User: The target is an HTH merR-type domain-containing protein from unclassified Nitrosomonadales: MSSKTHVCIDELAALLGISEAEVLEYEKLGAIPPSEPHYLPGDTRRIYPRQEALEMWADWKSYCEFLDEEGGTNHANH
The starting nanobody is: QVQLQESGGGLVQAGGSLRLSCAASGTTFGIDVMGWYRQAPGKERELVAGISRLGFIPYADSVKSRFTISRDNAKNTVYLQMNSLKPEDTAVYYCAAYFTELGRTTYWGQGTQVTVSS

Computed backbone of the complex, before any changes:
Amino acid sequence: MSSKTHVCIDELAALLGISEAEVLEYEKLGAIPPSEPHYLPGDTRRIYPRQEALEMWADWKSYCEFLDEEGGTNHANH
Amino acid sequence: QVQLQESGGGLVQAGGSLRLSCAASGTTFGIDVMGWYRQAPGKERELVAGISRLGFIPYADSVKSRFTISRDNAKNTVYLQMNSLKPEDTAVYYCAAYFTELGRTTYWGQGTQVTVSS
């Protein structure tokens, strides 16, 4: 299985240009797909589906841009 | 030219329901975000609900349990089901569609009046 299909939190954070703490926050908000168990036996690290994470992140960013352009109140948390 | 056509507004008694629809035409680009804003007389326009292409939905706190937004991407159409309507929901409701591929621009409908009588 290629590492390009899934990435650990440090690689995902680098790809998105955010911190690992922010990855966890956005996962809770539904802007990043939920992490999965590592495919290697005994490995306790969590992994993220790379392509889906990039697509969901772009979708979230477009929503934030929409809010910022229109000057939304009470719902603009970024 | 992108055009947005709202429908479904009208007069309804408090506690009633309305379903708003908005269809977008005039483009081959996909719509990134669709949503509804409202503006009551003397007030600023406010977001009611939005929905991203992948289905992310924030609602205004005041409507969270009463209104449901949905979209049909094949028809470029967004819907707002409004239940348990209150007089304070009275406003002109505007459809909005955001395109990243058209210069990161939001297009607006002409608005549809919703009036909730007590």
Where do they meet?

Model: At a mostly helical site, where the target's aromatic Trp60, Tyr63 and Phe66 lie among its acidic Asp59, Glu65, Glu69 and Glu70. Numbering is sequential along each chain, with no antibody scheme. All structures here are computed, so every effect on binding is a prediction.

User: Each design alters the template, the best nanobody so far. What do Leu54Asp, Pro58Val and Arg104His do?

Model: This design is expected to be a weaker binder, with no reliable pose. In the template, CDR2's Leu54 rests against target Met56 and Asp59, Pro58 meets target Tyr63, and CDR3's Arg104 forms a salt bridge with target Glu65. Aspartate could repel Asp59 and histidine could weaken the bridge, but the effects cannot be separated.

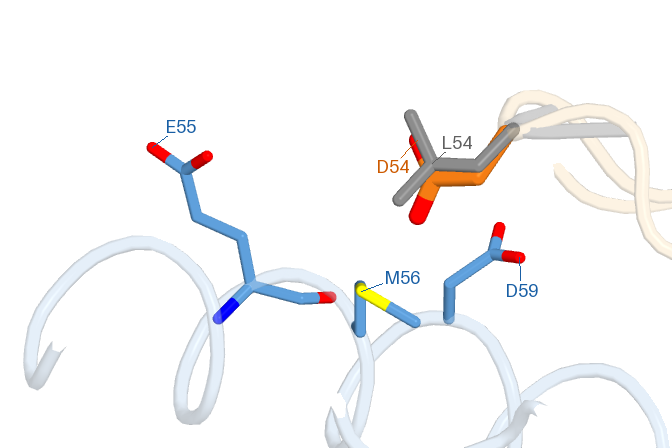
Leu54Asp on the template's pose near target Glu55, Met56 and Asp59, with the old side chain gray, the new orange and target residues blue. Here and below, any dashes link polar atoms that lie close in one sampled model; the description keeps to bonds found in a majority of the models.

User: And Pro58Gly, Tyr59Arg and Arg104Lys?

Model: Together they are expected to give a stronger binder, which becomes the template. Gly58 trades proline's packing for a backbone hydrogen bond to target Tyr63, and the binder's Ser52 now packs there. Lys104 keeps the bridge to target Glu65 and also lies against it. Neither residue at binder position 59 makes a lasting contact.

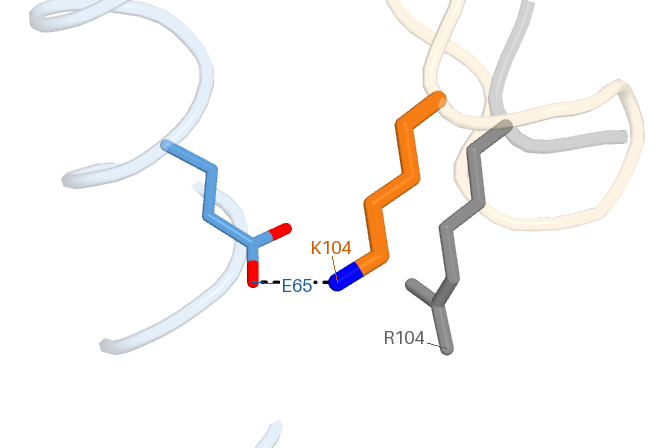
Arg104Lys beside target Glu65.

User: What about Leu54Phe with Thr105Asp?

Model: A much weaker binder is expected, and no pose is dependable. The ring may fit poorly where leucine met target Met56 and Asp59. CDR3's Thr105 had no stable contact, but aspartate adds negative charge near an acidic site.

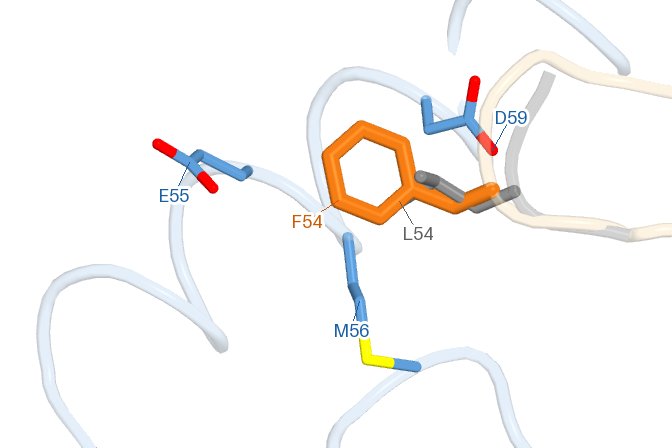
Leu54Phe beside target Glu55, Met56 and Asp59.

User: Lys104Arg alone?

Model: It is expected to bind about equally well, so lysine stays. Either positive side chain pairs with target Glu65, suggesting that the earlier gain came from binder position 58, 59 or both.

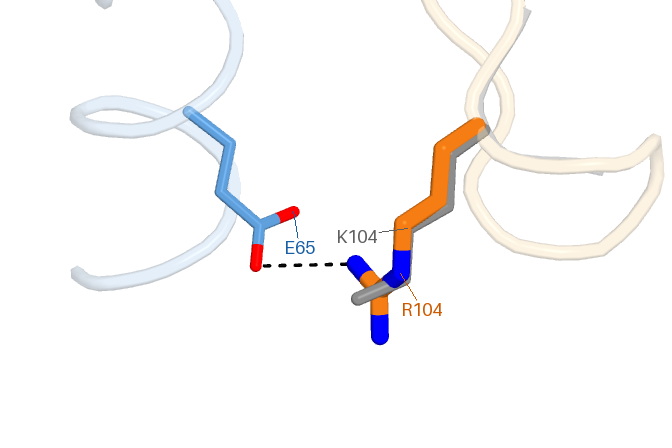
Lys104Arg beside target Glu65, with the old binder laid onto the new pose.

User: Val33Phe, Ser52His and Phe56Ile?

Model: Expect a much weaker binder, without a trustworthy pose. CDR1's Val33 sat against target Ser62, Tyr63 and Phe66, while Ser52 hydrogen-bonded to target Asp59, and rings may crowd both spots. Isoleucine also lacks the flat face that CDR2's Phe56 offered target Gly30, Ala31, Asp59 and Trp60.

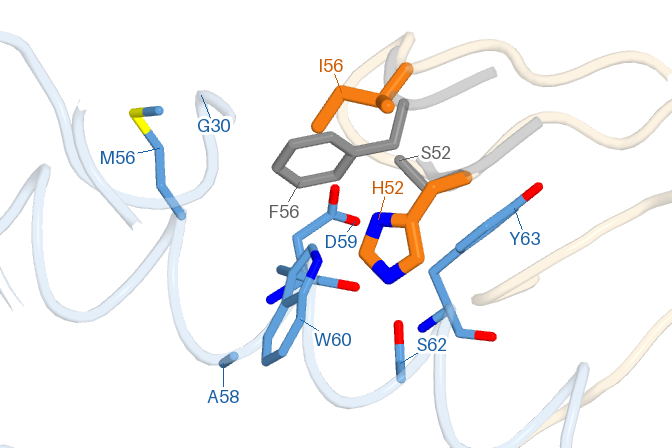
Phe56Ile and Ser52His on the template's pose, near target Asp59, Trp60 and Tyr63.

User: How about Ile51Trp, Leu54Tyr and Phe56Tyr?

Model: This one is also expected to be a much weaker binder, with no clear placement. Ile51 only grazed target Tyr63, whereas Leu54 and Phe56 packed around target Asp59. All three replacements add bulk, which CDR2 may be unable to accommodate.

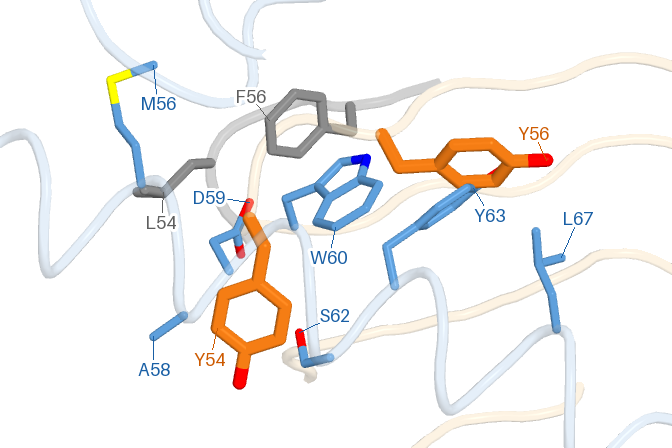
Leu54Tyr and Phe56Tyr on the template's pose, near target Met56, Asp59 and Trp60.

User: Val33Ile with Thr100Val?

Model: The pair is expected to make a stronger binder and is carried forward. Ile33 keeps target Tyr63 and Phe66 but leaves Ser62, which CDR3's Val100 now packs against where threonine only brushed it. The pose shifts: framework Leu47 reaches target Phe66 and Ile57's backbone bonds to target Tyr63, while Tyr98 loses its hydrogen bond to target Glu65. Better nonpolar packing may outweigh that loss.

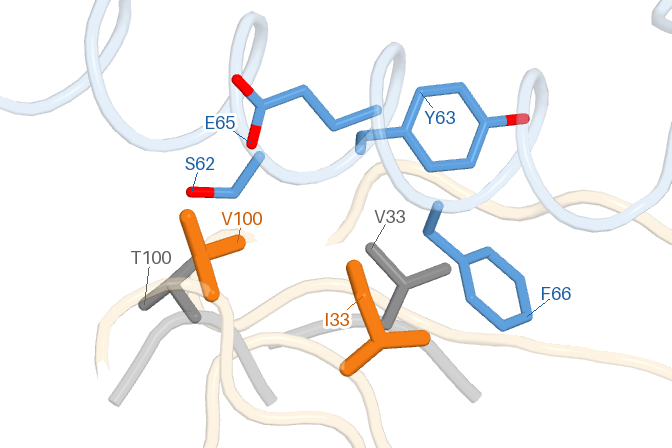
Val33Ile and Thr100Val beside target Ser62, Tyr63, Glu65 and Phe66.

User: What follows from Arg53Asn, Phe56Asp and Ile57Thr?

Model: The expected result is a much weaker binder with no credible pose. Arg53 and Ile57 bonded to target Asp59 and Tyr63 through backbone atoms, which the replacements retain. Phe56Asp is therefore the likeliest cause, putting a small acid where a ring met target Asp59, Trp60 and Tyr63.

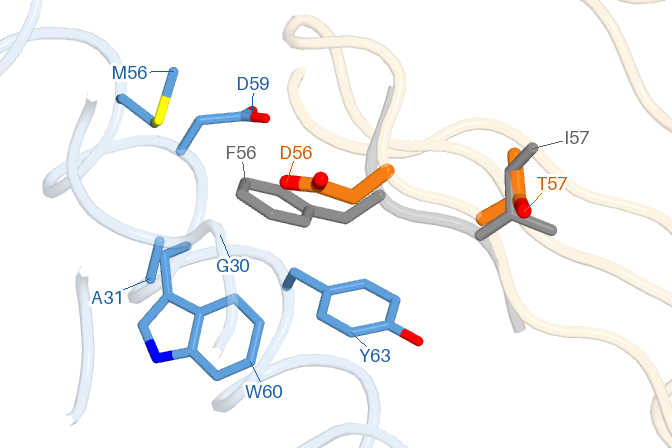
Phe56Asp and Ile57Thr on the template's pose, near target Asp59, Trp60 and Tyr63.

User: Leu54Asn and Tyr98Lys?

Model: They are expected to yield a much weaker binder, again with no settled pose. Asparagine puts a polar group where leucine met target Met56, and lysine removes the CDR3 ring that lay against target Phe66 and Glu69. Either could matter.

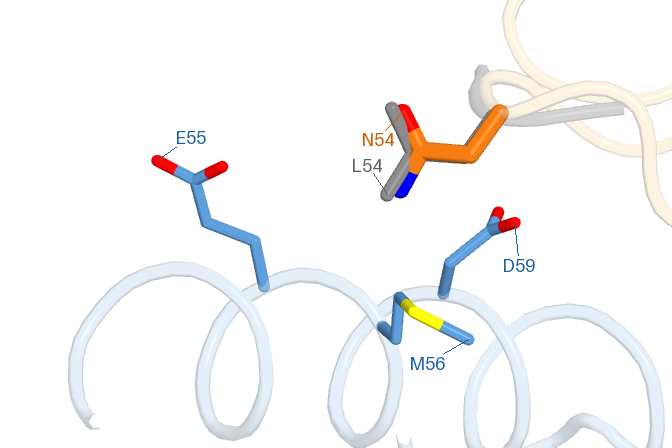
Leu54Asn beside target Glu55, Met56 and Asp59.

User: What does Asp32Gln do?

Model: It is expected to produce a weaker binder. This CDR1 position goes from packing against target Ser62 to hydrogen-bonding with it, and Lys104 gains a bridge to target Glu69. However, Ile57 loses its backbone bond to target Tyr63, which may cost more.

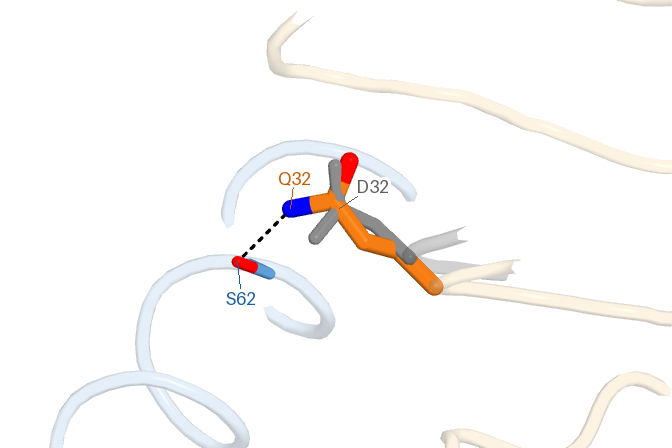
Asp32Gln beside target Ser62.

User: And Gly58Ala?

Model: This is expected to be a stronger binder, and it becomes the template. Glycine's backbone bond to target Tyr63 gives way to faint contacts with target Tyr63, Leu67 and His75. Those hardly explain the gain, though alanine may steady the backbone.

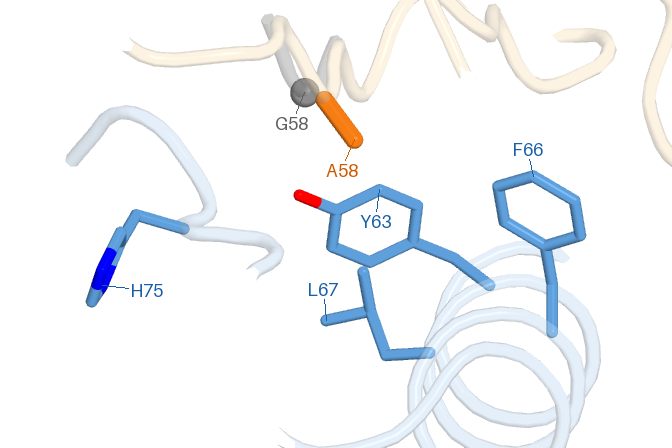
Gly58Ala beside target Tyr63, Phe66, Leu67 and His75.

User: Ile33Leu together with Ala58Gly?

Model: A much weaker binder is expected, with no reliable pose. Gly58 undoes the previous gain but allowed docking before, so leucine's different branching may fit target Tyr63 and Phe66 poorly.

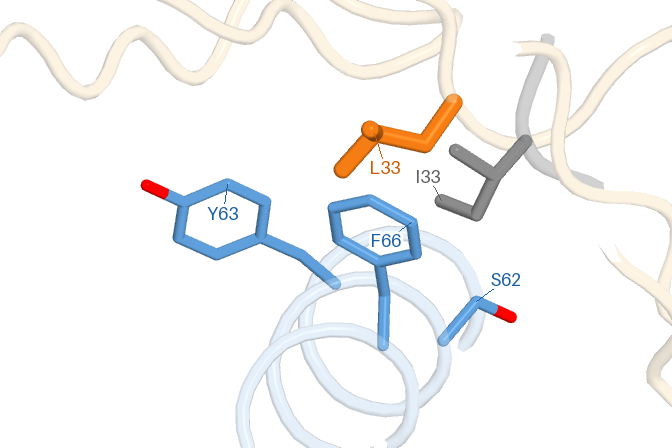
Ile33Leu beside target Ser62, Tyr63 and Phe66.

User: Tyr98His?

Model: Expected binding is essentially unchanged, and tyrosine stays. Histidine keeps the contact with target Phe66 and drops the one with Glu69, so a smaller ring seems sufficient.

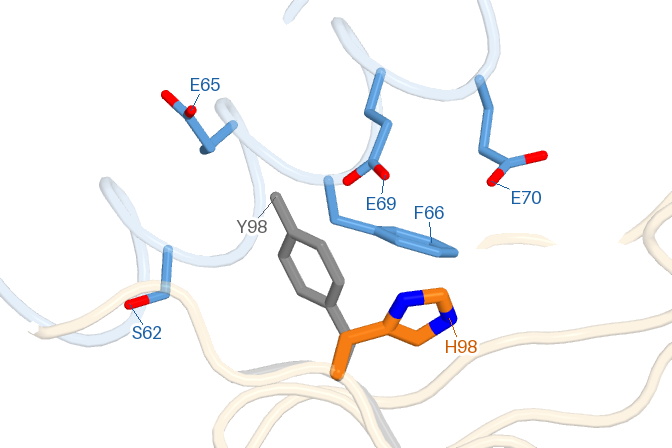
Tyr98His near target Glu65, Phe66 and Glu69.

User: Asp32Lys?

Model: That design is expected to be a weaker binder. Lysine packs against target Ser62 as aspartate did, but the binder's Val100 loses its contact there. Like glutamine, it may be too long for this spot, despite a charge that complements the acidic site.

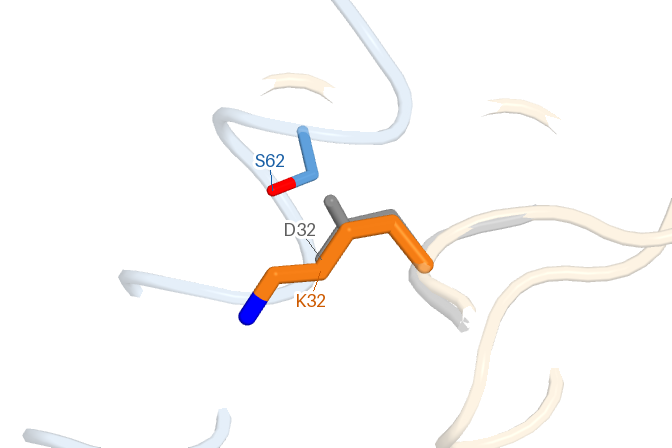
Asp32Lys beside target Ser62.

User: What about Ile33Ala and Arg59Pro?

Model: They are expected to make a much weaker binder. Ala33 still meets target Tyr63 and Phe66, with less surface to offer, and Pro59 loses arginine's slight contact with target His75 and Asn77. In the framework, Tyr37 loses its hydrogen bond to target Glu70, and Leu47 leaves target Phe66 for Leu67.

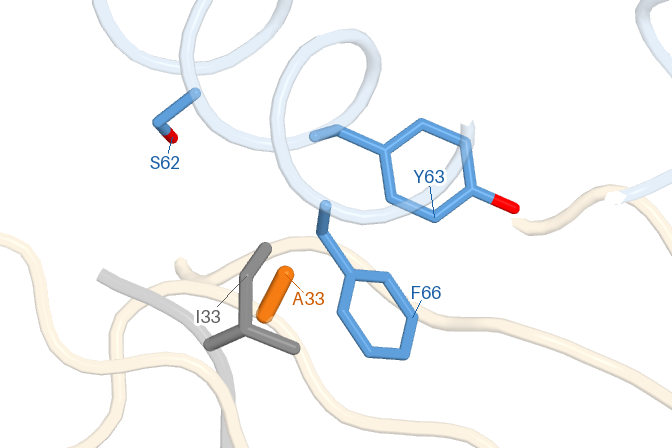
Ile33Ala beside target Ser62, Tyr63 and Phe66.

User: Ile33Val, Leu54Lys and Phe56Leu?

Model: Here a much weaker binder is expected. The pose shifts, Val33 loses target Tyr63, and Leu56 loses target Gly30 and Asp59. Lys54 keeps leucine's contacts and reaches target Glu55, but forms no salt bridge. The smaller side chains at 33 and 56 may loosen the fit.

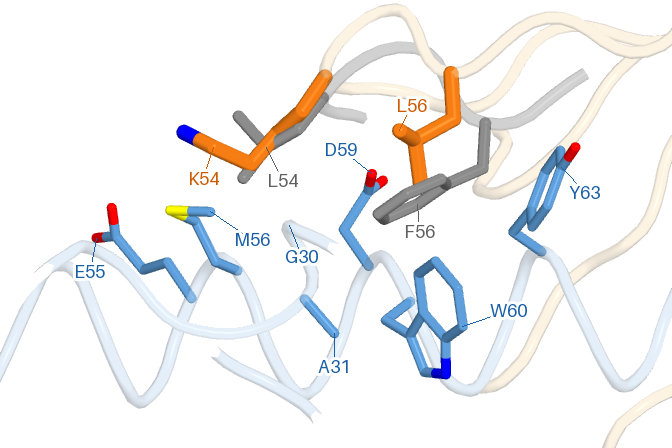
Phe56Leu and Leu54Lys near target Glu55, Met56, Asp59, Trp60 and Tyr63.

User: And Ile33Gly?

Model: On its own, it is expected to give a much weaker binder. Glycine loses target Tyr63 and scarcely reaches Phe66. The pose moves, separating the binder's Asp32, Tyr37 and Leu47 from target Ser62, Glu70 and Phe66, respectively. Isoleucine thus appears to position the wider interface.

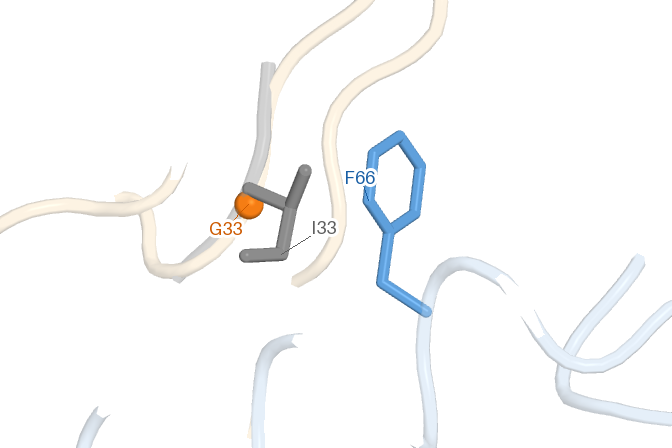
Ile33Gly beside target Phe66, with the old binder laid onto the new pose.

User: Which design is best overall?

Model: The one carrying Val33Ile, Pro58Ala, Tyr59Arg, Thr100Val and Arg104Lys. It is expected to be a much stronger binder than the start, with moderate confidence in its modelled interface.

Its sequence is: QVQLQESGGGLVQAGGSLRLSCAASGTTFGIDIMGWYRQAPGKERELVAGISRLGFIARADSVKSRFTISRDNAKNTVYLQMNSLKPEDTAVYYCAAYFVELGKTTYWGQGTQVTVSS

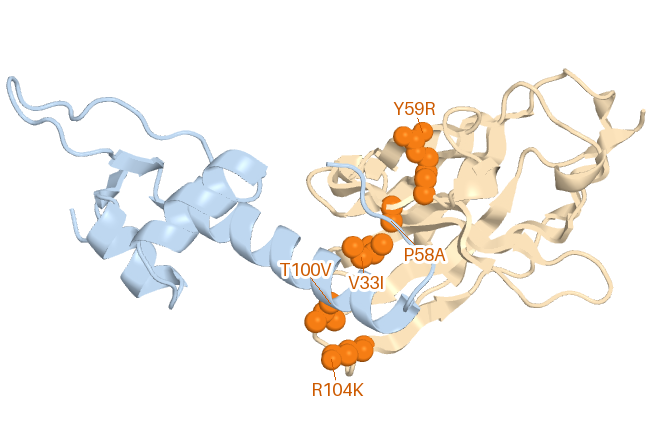
The final complex, with the target pale blue, the binder pale orange and side chains that differ from the start as orange spheres.

User: What does this target want from a binder?

Model: The predictions favor fitted nonpolar packing on its aromatic residues: binder Ile33 against target Tyr63 and Phe66, Phe56 against target Trp60 and Tyr63, and tyrosine or histidine at 98 against target Phe66. Leu54 covers target Met56, although neither it nor Phe56 is ever replaced alone. Alanine suits binder position 58, and Asp32 and Val100 flank target Ser62.

Polar contacts surround this core. Binder Ser52 and the backbones of 53 and 54 hydrogen-bond to target Asp59, Tyr37 bonds to target Glu70, and lysine or arginine at 104 pairs with target Glu65.

The predictions disfavor stripping the side chain from binder position 33 or lengthening the one at 32. Less certainly, since these replacements come in groups, they argue against leucine or a ring at 33, and against extra bulk or acidic groups at 54 and 56.